# A helical minibinder against a Succinimonas DUF2498 protein

A phenylalanine on one of the target's helices marked the binding site, offering its ring amid strands and loops that bore charged side chains. The target was a DUF2498 family protein from Succinimonas, possibly a single domain of it, and its partner was a 93-residue minibinder. All structures and binding effects described here were computed estimates and would need confirmation by experiment.

Target sequence: MTDTPDCEQSLHEEDFSENTECTGIFGSARPQKAPVSREEIIRMANEMIKKDWEYMDGMEVNDALQRDEAIVLRGEFFLDAQGLPTPKTNAVFNMFHRVSVELSRKYRIAQAPASPSDK

Starting binder: GEEEEEEEEEELSEEQKRRIRIIREFLRKKEDKFLDILDDNDGDIDFEEFFDIVVKNLGVDPSDPTAYEVLRSFARRFYDYYSSIIREARRLA

Modelled complex:
């Protein structure tokens, strides 16, 4: 039989019967956004844009990336033949902005599991 | 009576049209580089700094003002969108 310190949780700091525990917002986890796959984000974003008042036929989110705290949406921007923005381009940017902000509040794109090291 | 005026637009030479087409296709392939530039700078550069890096990475000849304007116009819209999203997400985090 060995002396195994079974558990030594520091449990104290019960003076605050407040709404949050001791690791409130300072912790790194708090409230944590729900992790969602890139493909699910794309699916949700496409559902949201179809309800947007600026949606026009052919608009599509085709990729999403996690950057810092933001979910960045990518898709067709409908540039003209000279590469210049059109009114449809503006609608896409405005729509993607609204959808990205809303998704970024609730979700983050889940990272792939840590790659198997060294094989 | 209404007078019909043709819009006075500089007609692009065929050479300029070809260069614009090349630049447009190049930009489509380089959107990932735009994101990389923004990612490397943590979204904290202003547009002029961003665009300077874009010009250097894409190798656009600054002596071709038509190609330069096309690049700048697209880069501006790209920058404004991504910068705004990053800023808002940081504020909400």
């Amino acid at each position: 039989m060995t002396d195994t310190p079974d558990c030594e949780q520091s449990l104290h700091e019960e003076d605050f019967s407040e709404n949050t525990e001791c690791t409130g917002i300072f912790g790194s986890a708090r409230p944590q956004k729900a992790p969602v796959s890139r493909e699910e984000i794309i699916r949700m974003a496409n559902e949201m844009i179809k309800k947007d008042w600026e949606y026009m036929d052919g608009m599509e989110v085709n990729d999403a990336l996690q950057r810092d705290e933001a979910i960045v949406l990518r898709g067709e921007f409908f540039l003209d033949a000279q590469g210049l923005p059109t009114p449809k381009t503006n609608a896409v940017f405005n729509m993607f902005h609204r959808v990205s902000v809303e998704l970024s509040r609730k979700y983050r794109i889940a990272q792939a599991p840590a790659s198997p090291s060294d094989k | 009576g209404e007078e019909e005026e043709e819009e006075e637009e500089e007609e692009l030479s065929e050479e300029q049209k070809r260069r614009i087409r090349i630049i447009r296709e190049f930009l489509r392939k380089k959107e990932d580089k735009f994101l990389d530039i923004l990612d490397d700078n943590d979204g904290d550069i202003d547009f002029e700094e961003f665009f300077d890096i874009v010009v250097k990475n894409l190798g656009v000849d600054p002596s071709d003002p038509t190609a330069y304007e096309v690049l700048r116009s697209f880069a501006r819209r790209f920058y404004d969108y991504y910068s705004s999203i990053i800023r808002e997400a940081r504020r909400l985090a």

In the starting model, the binder's Arg77 and Tyr81, on helix 3, lay against that phenylalanine, Phe93. Acidic residues on helix 1 paired with the target's Arg67 and Arg74. Every substitution was made in the binder, and each mutant was compared with its parent, the best design up to that point.

## L92M

The binder's Leu92, near the end of helix 3, rested against the target's Arg105. With L92M, predicted affinity improved on that of the parent. Methionine kept this contact and made a backbone hydrogen bond to the target's Arg30, while the binder's Ile86 gained contact with target Arg67. A flexible, unbranched side chain may have fitted better along the arginine's aliphatic stem. The substitution was carried forward.

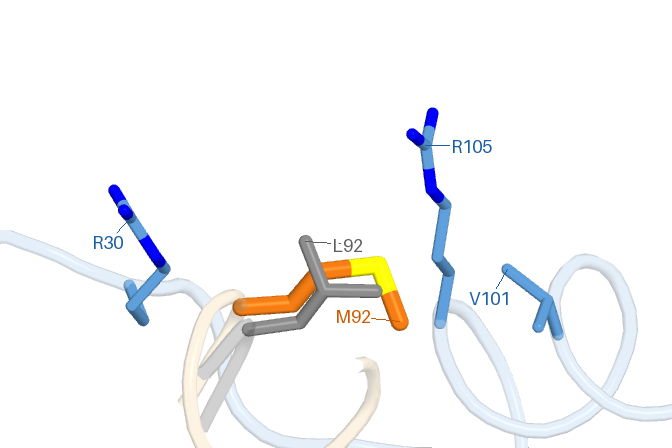
L92M, with the old side chain in gray, the new one in orange and the target's Arg30, Val101 and Arg105 in blue. Throughout, dashed lines are the polar contacts of just the one model drawn; the description keeps to bonds found in a majority of the models.

## L35I and A89V

Leu35 on binder helix 1 grazed the target's Leu65 and Arg74, and Ala89 on helix 3 lay against its Glu69 and Ala70. Together, L35I and A89V made predicted binding stronger. Isoleucine settled against Leu65, and valine extended alanine's contacts to the target's Ser104. Both plausibly filled space better, though their contributions could not be separated. This mutant became the parent.

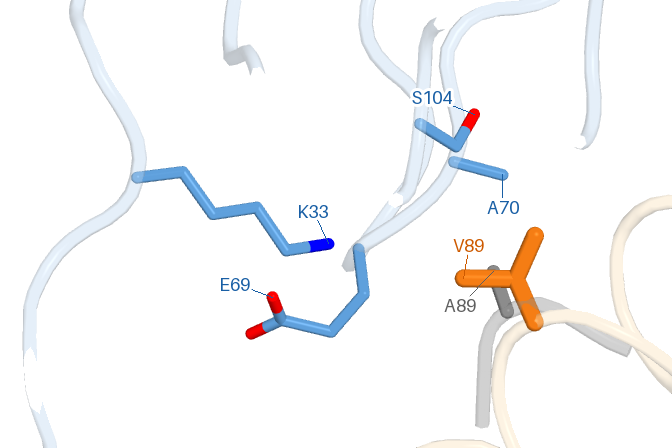
A89V beside the target's Glu69, Ala70 and Ser104.

## E31M and A93Q

Glu31 on binder helix 1 formed a salt bridge with the target's Arg74 and touched its Phe77; the terminal Ala93 just reached target Arg30. In the model, the double mutant looked like a worse binder than the parent. Methionine lay against Arg74 without pairing with its charge, a likely cost, while glutamine contacted the target's Glu69.

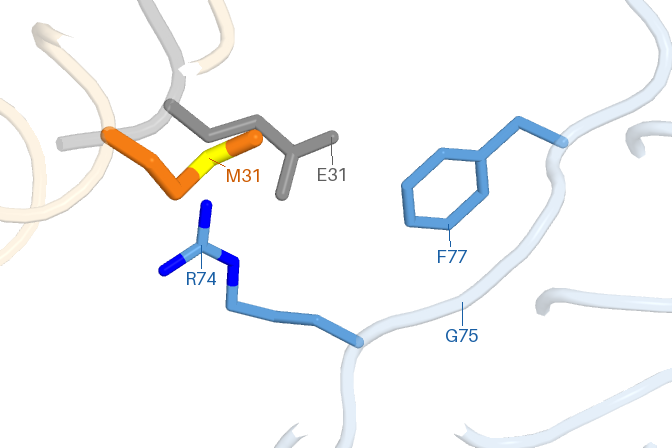
E31M near the target's Arg74 and Phe77.

## F74N

Phe74 on binder helix 3 nestled among the target's Phe77, Leu79 and Phe93. F74N gave a much looser predicted binder than the parent. Asparagine hydrogen-bonded to the backbone of target Gly83 but abandoned the hydrophobic cluster. A small polar amide probably could not repay the loss of a buried aromatic ring.

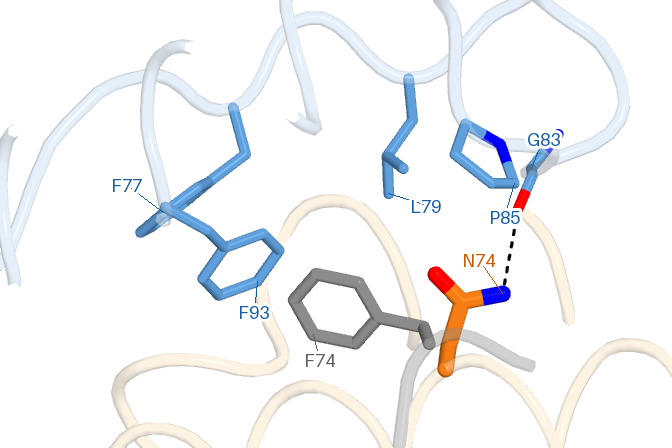
F74N amid the target's Phe77, Leu79, Gly83 and Phe93.

## P65K and I86F

Pro65, in a binder loop, had no lasting target contact, whereas Ile86 on helix 3 leaned on the target's Arg67. The computed effect of P65K with I86F was strongly unfavorable. Lysine found no partner, and phenylalanine touched both Arg67 and target Ala70. Arg67 also switched its salt bridge from the binder's Asp39 to Asp36. The ring may have crowded this spot, or losing proline may have loosened the loop.

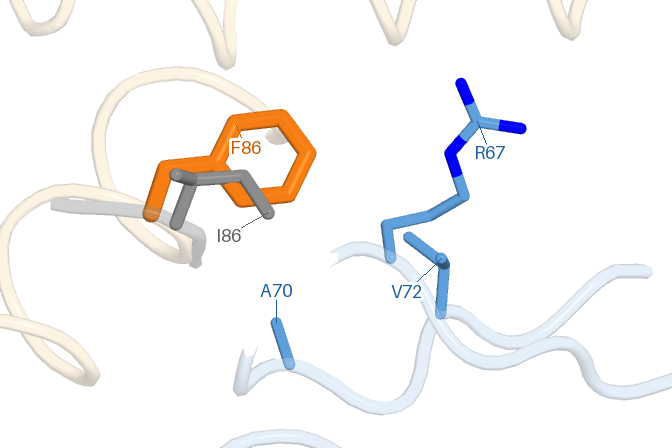
I86F beside the target's Arg67, Ala70 and Val72.

## L12Y and F74N

The binder's loop residue Leu12 had no persistent partner, and Phe74 occupied the target's hydrophobic cluster. With both replaced, predicted affinity fell far below the parent's. The binder shifted, bringing tyrosine against the target's Ala81 and Gln82, while asparagine touched Leu79 and bonded to the Gly83 backbone. F74N had been very costly alone and probably accounted for this decline too.

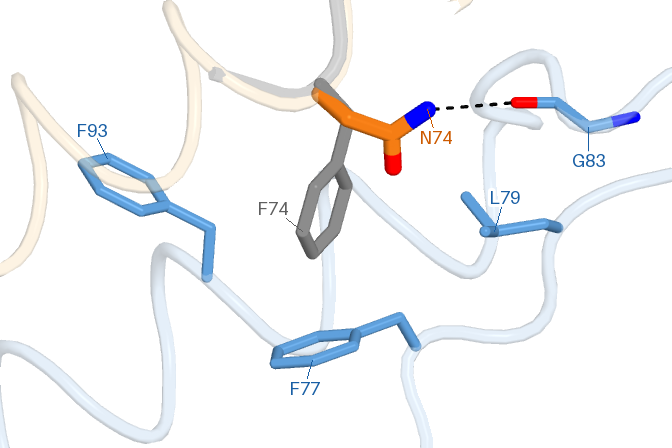
F74N with the target's Phe77, Leu79, Gly83 and Phe93.

## R24L and I85S

Arg24 on binder helix 1 paired with the target's Glu76, and Ile85 on helix 3 lay against its His97 and Ser100. R24L with I85S made predicted binding far weaker. The mutant could not be placed reliably on the target, so no new contacts could be read. Removing either the charge or the nonpolar bulk could have been responsible.

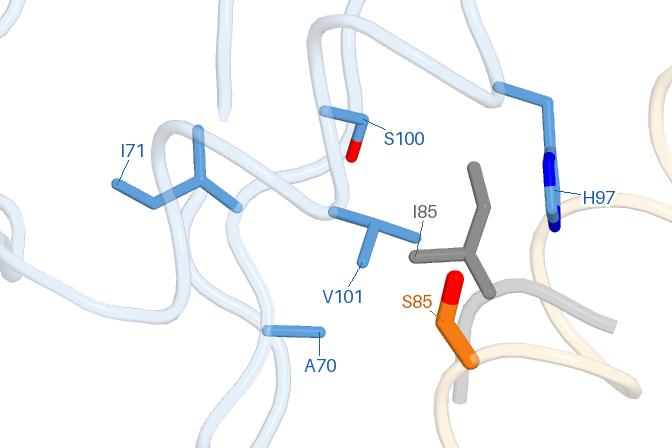
I85S laid onto the parent's pose, near the target's Ala70, His97 and Ser100.

## E31M

Here the binder's Glu31, partner of the target's Arg74 and neighbor of its Phe77, was replaced alone. The E31M mutant looked like a poorer binder than the parent in the prediction. Methionine touched both residues, but the salt bridge was gone. Nonpolar contact apparently did not substitute for a complementary charge.

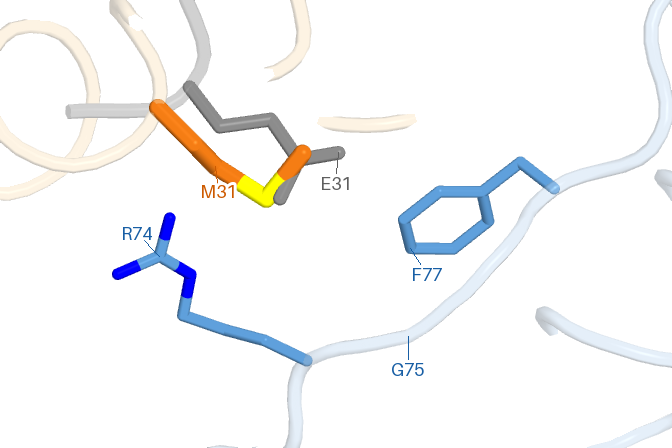
E31M against the target's Arg74 and Phe77.

## R24L

This mutant changed only the binder's Arg24, the salt-bridge partner of target Glu76. R24L was predicted to bind far more loosely than the parent, and again no dependable bound arrangement emerged. The ion pair may have helped to position helix 1. Since this substitution sufficed for a large decline, the earlier double mutant said little about I85S.

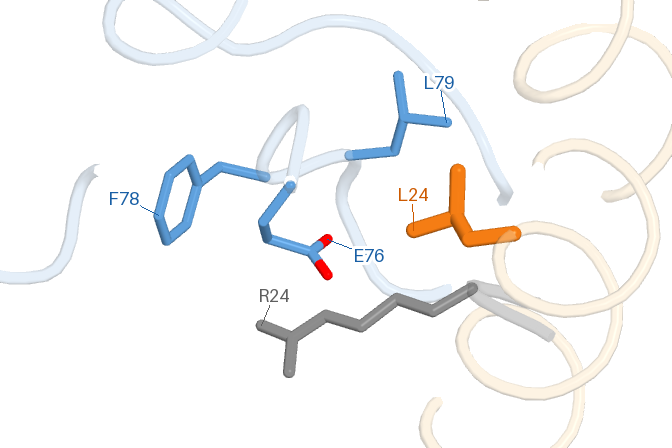
R24L laid onto the parent's pose, near the target's Glu76, Phe78 and Leu79.

## I86V

The binder's Ile86 rested on the target's Arg67. The predicted effect of I86V on binding was unfavorable. Valine, one carbon shorter, lost that contact and only brushed target Ala70, suggesting that isoleucine's extra reach mattered.

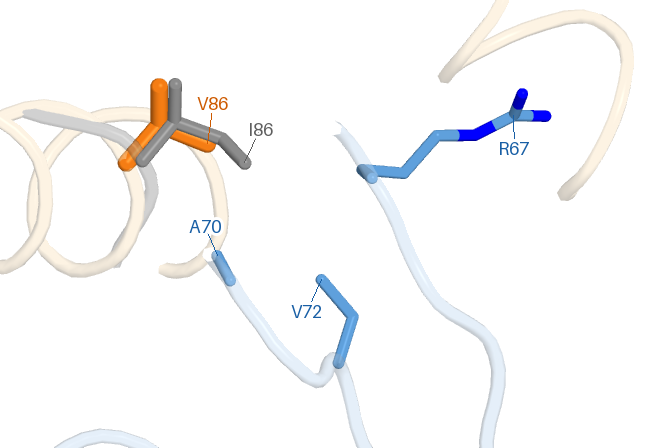
I86V near the target's Arg67, Ala70 and Val72.

## R19N and M92V

Arg19 on binder helix 1 made no regular target contact, while Met92 lay across the target's Val101 and Arg105. With R19N and M92V, computed affinity dropped steeply from the parent's. Asparagine had no partner either, and valine scarcely reached Arg105. The shorter side chain probably left this patch uncovered, although R19N may have contributed.

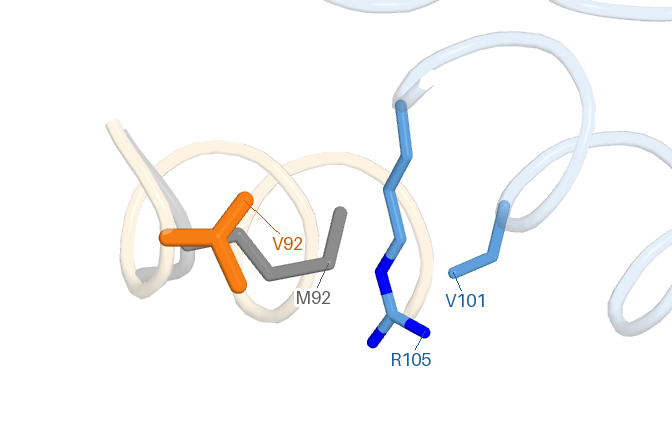
M92V beside the target's Val101 and Arg105.

## D46S and R90K

The binder's loop residue Asp46 had no stable target contact. Arg90 on helix 3 formed a salt bridge with the target's Asp68, close to the like charge of Arg67. D46S with R90K made modelled binding much weaker. Neither new residue held a contact. Lysine kept the charge but perhaps lacked the reach and geometry of arginine's guanidinium group; an effect of D46S could not be excluded.

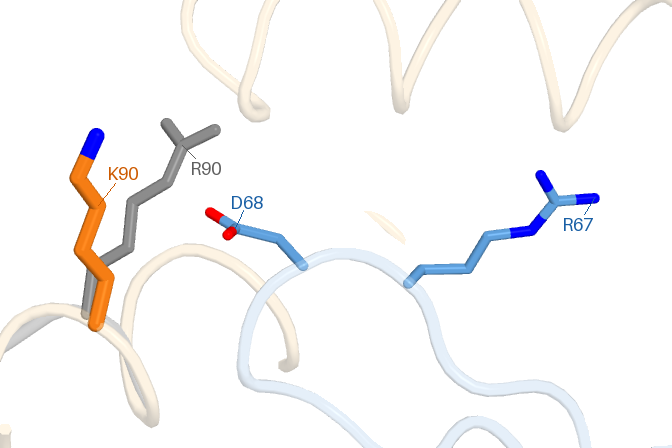
R90K near the target's Arg67 and Asp68.

## D42G and R77V

Asp42, in a binder loop, skimmed the target's Arg67. Arg77 on helix 3 hydrogen-bonded to the target's Asn90 and lay on its Phe93. This mutant looked like a far worse binder than the parent in the model. The pose moved, glycine made no contact, and valine met target Pro85 instead. Valine could supply neither arginine's length nor its hydrogen bond, a plausible cause, though glycine may also have unsettled the loop.

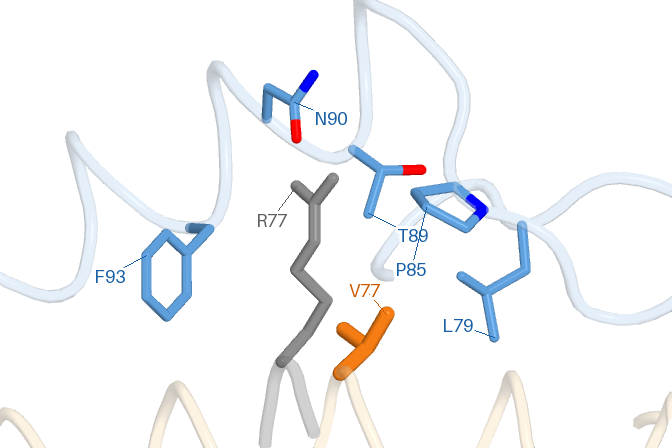
R77V among the target's Pro85, Asn90 and Phe93.

## I23L and D39A

On binder helix 1, Ile23 touched the target's Gln82, and Asp39 formed a salt bridge with its Arg67. I23L with D39A yielded a looser predicted binder than the parent. Leucine lost Gln82, and alanine hardly touched Arg67. Either loss might have explained the decline.

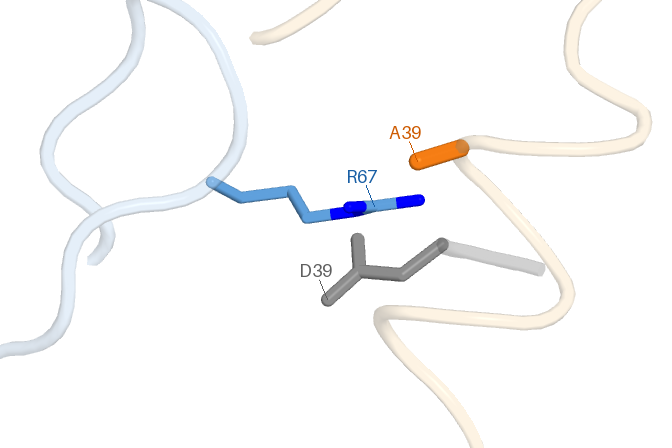
D39A near the target's Arg67, with the parent laid onto the mutant's pose.

## L12Y

The binder's Leu12 sat in a loop with no consistent target contact. The predicted effect of L12Y alone was essentially nil. Tyrosine likewise found no steady partner, which supported F74N as the cause of the earlier pair's decline. The parent was retained.

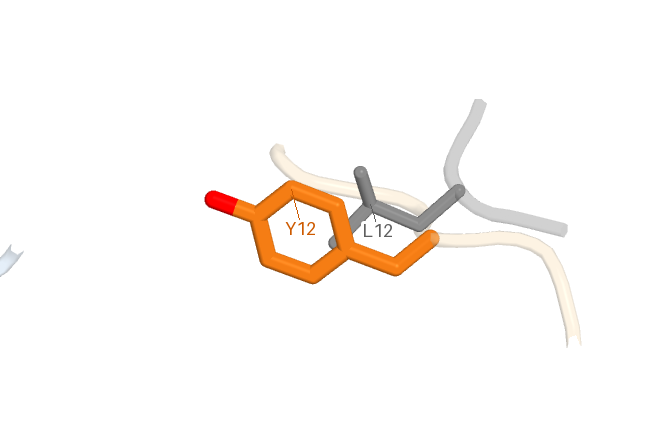
L12Y, with the parent laid onto the mutant's pose and no target residue close enough to draw.

## L27A and R77P

Leu27 on binder helix 1 touched the target's Leu79, and Arg77 engaged its Asn90 and Phe93. With L27A and R77P, predicted affinity declined sharply from the parent's, and no reliable pose was found. Proline lacks a backbone amide hydrogen and may have disrupted helix 3, while alanine removed nonpolar bulk. Their shares were unresolved.

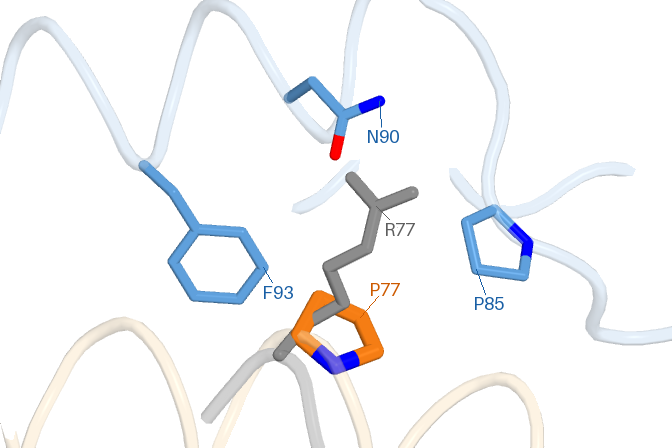
R77P near the target's Pro85, Asn90 and Phe93.

## S73A and I85V

On binder helix 3, Ser73 only grazed the target's Pro85, and Ile85 lay against its His97 and Ser100. S73A with I85V made predicted binding stronger. Alanine sat against Pro85, and valine preserved isoleucine's contacts. A helix-favoring methyl group probably suited the proline ring better than a hydroxyl did, but neither substitution was tested alone. Both were carried forward.

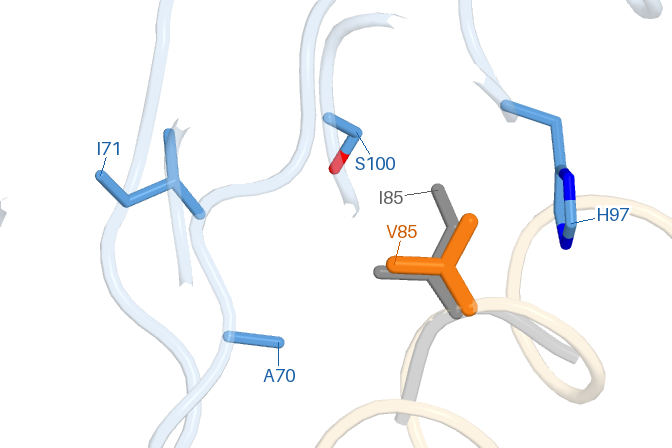
I85V beside the target's Ala70, His97 and Ser100.

## E31M and D39A

The binder's Glu31 and Asp39 paired with the target's Arg74 and Arg67, respectively. In the prediction, their joint replacement looked worse for binding than the new parent. Methionine and alanine touched the same arginines without balancing their charges, although the binder's Asp36 took up a salt bridge with Arg67. E31M had been costly alone, so the role of D39A remained uncertain.

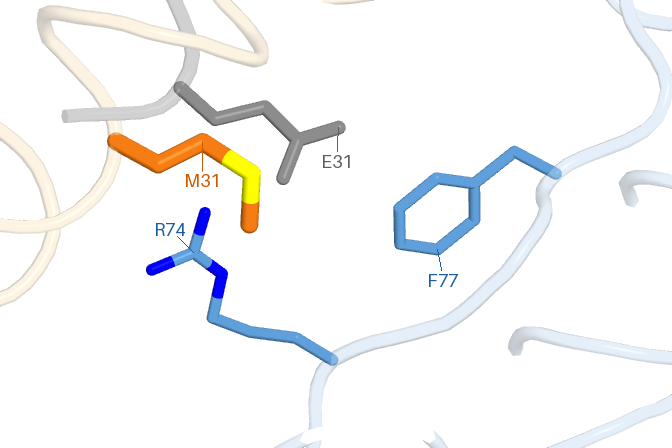
E31M alongside the target's Arg74 and Phe77.

## The resulting design

The best design carried L35I, S73A, I85V, A89V and L92M. It was predicted to bind far better than the starting design, with a confidently modelled interface.

Final binder: GEEEEEEEEEELSEEQKRRIRIIREFLRKKEDKFIDILDDNDGDIDFEEFFDIVVKNLGVDPSDPTAYEVLRAFARRFYDYYSSVIREVRRMA

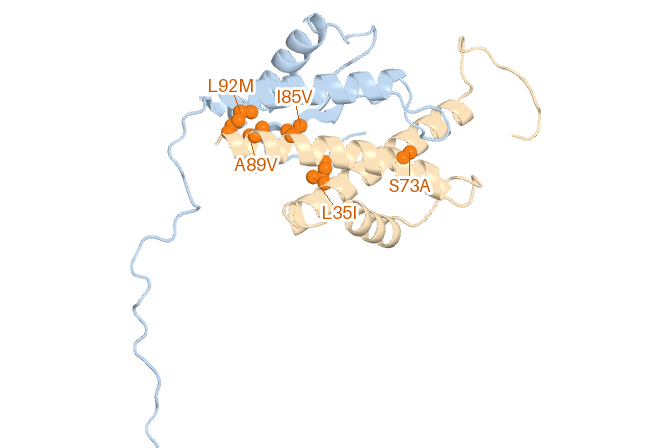
The final complex, with the target in pale blue, the binder in pale orange and the side chains that differ from the start as orange spheres.

## What the predictions favored

Binder helix 3 carried most of the interface. The predictions favored an aromatic ring at binder position 74, among the target's Phe77, Leu79 and Phe93. The binder's Tyr81, never varied, lay against target Phe93, Phe96 and His97, and both mutants lacking the binder's Arg77 fared far worse.

Around this core, closely fitting nonpolar side chains were preferred in the binder: methionine at 92 for target Val101 and Arg105, and isoleucine at 86 for Arg67. Ile35 with Val89, and Ala73 with Val85, were favored as pairs.

The predictions also favored complementary charges, most clearly the binder's Glu31 for target Arg74 and Arg24 for Glu76. The evidence for binder Asp39 with Arg67, and Arg90 with Asp68, came only from double mutants. The changes to avoid were trading these charges for nonpolar groups, putting a small polar residue at 74, shortening 86 or 92, and probably placing proline within helix 3.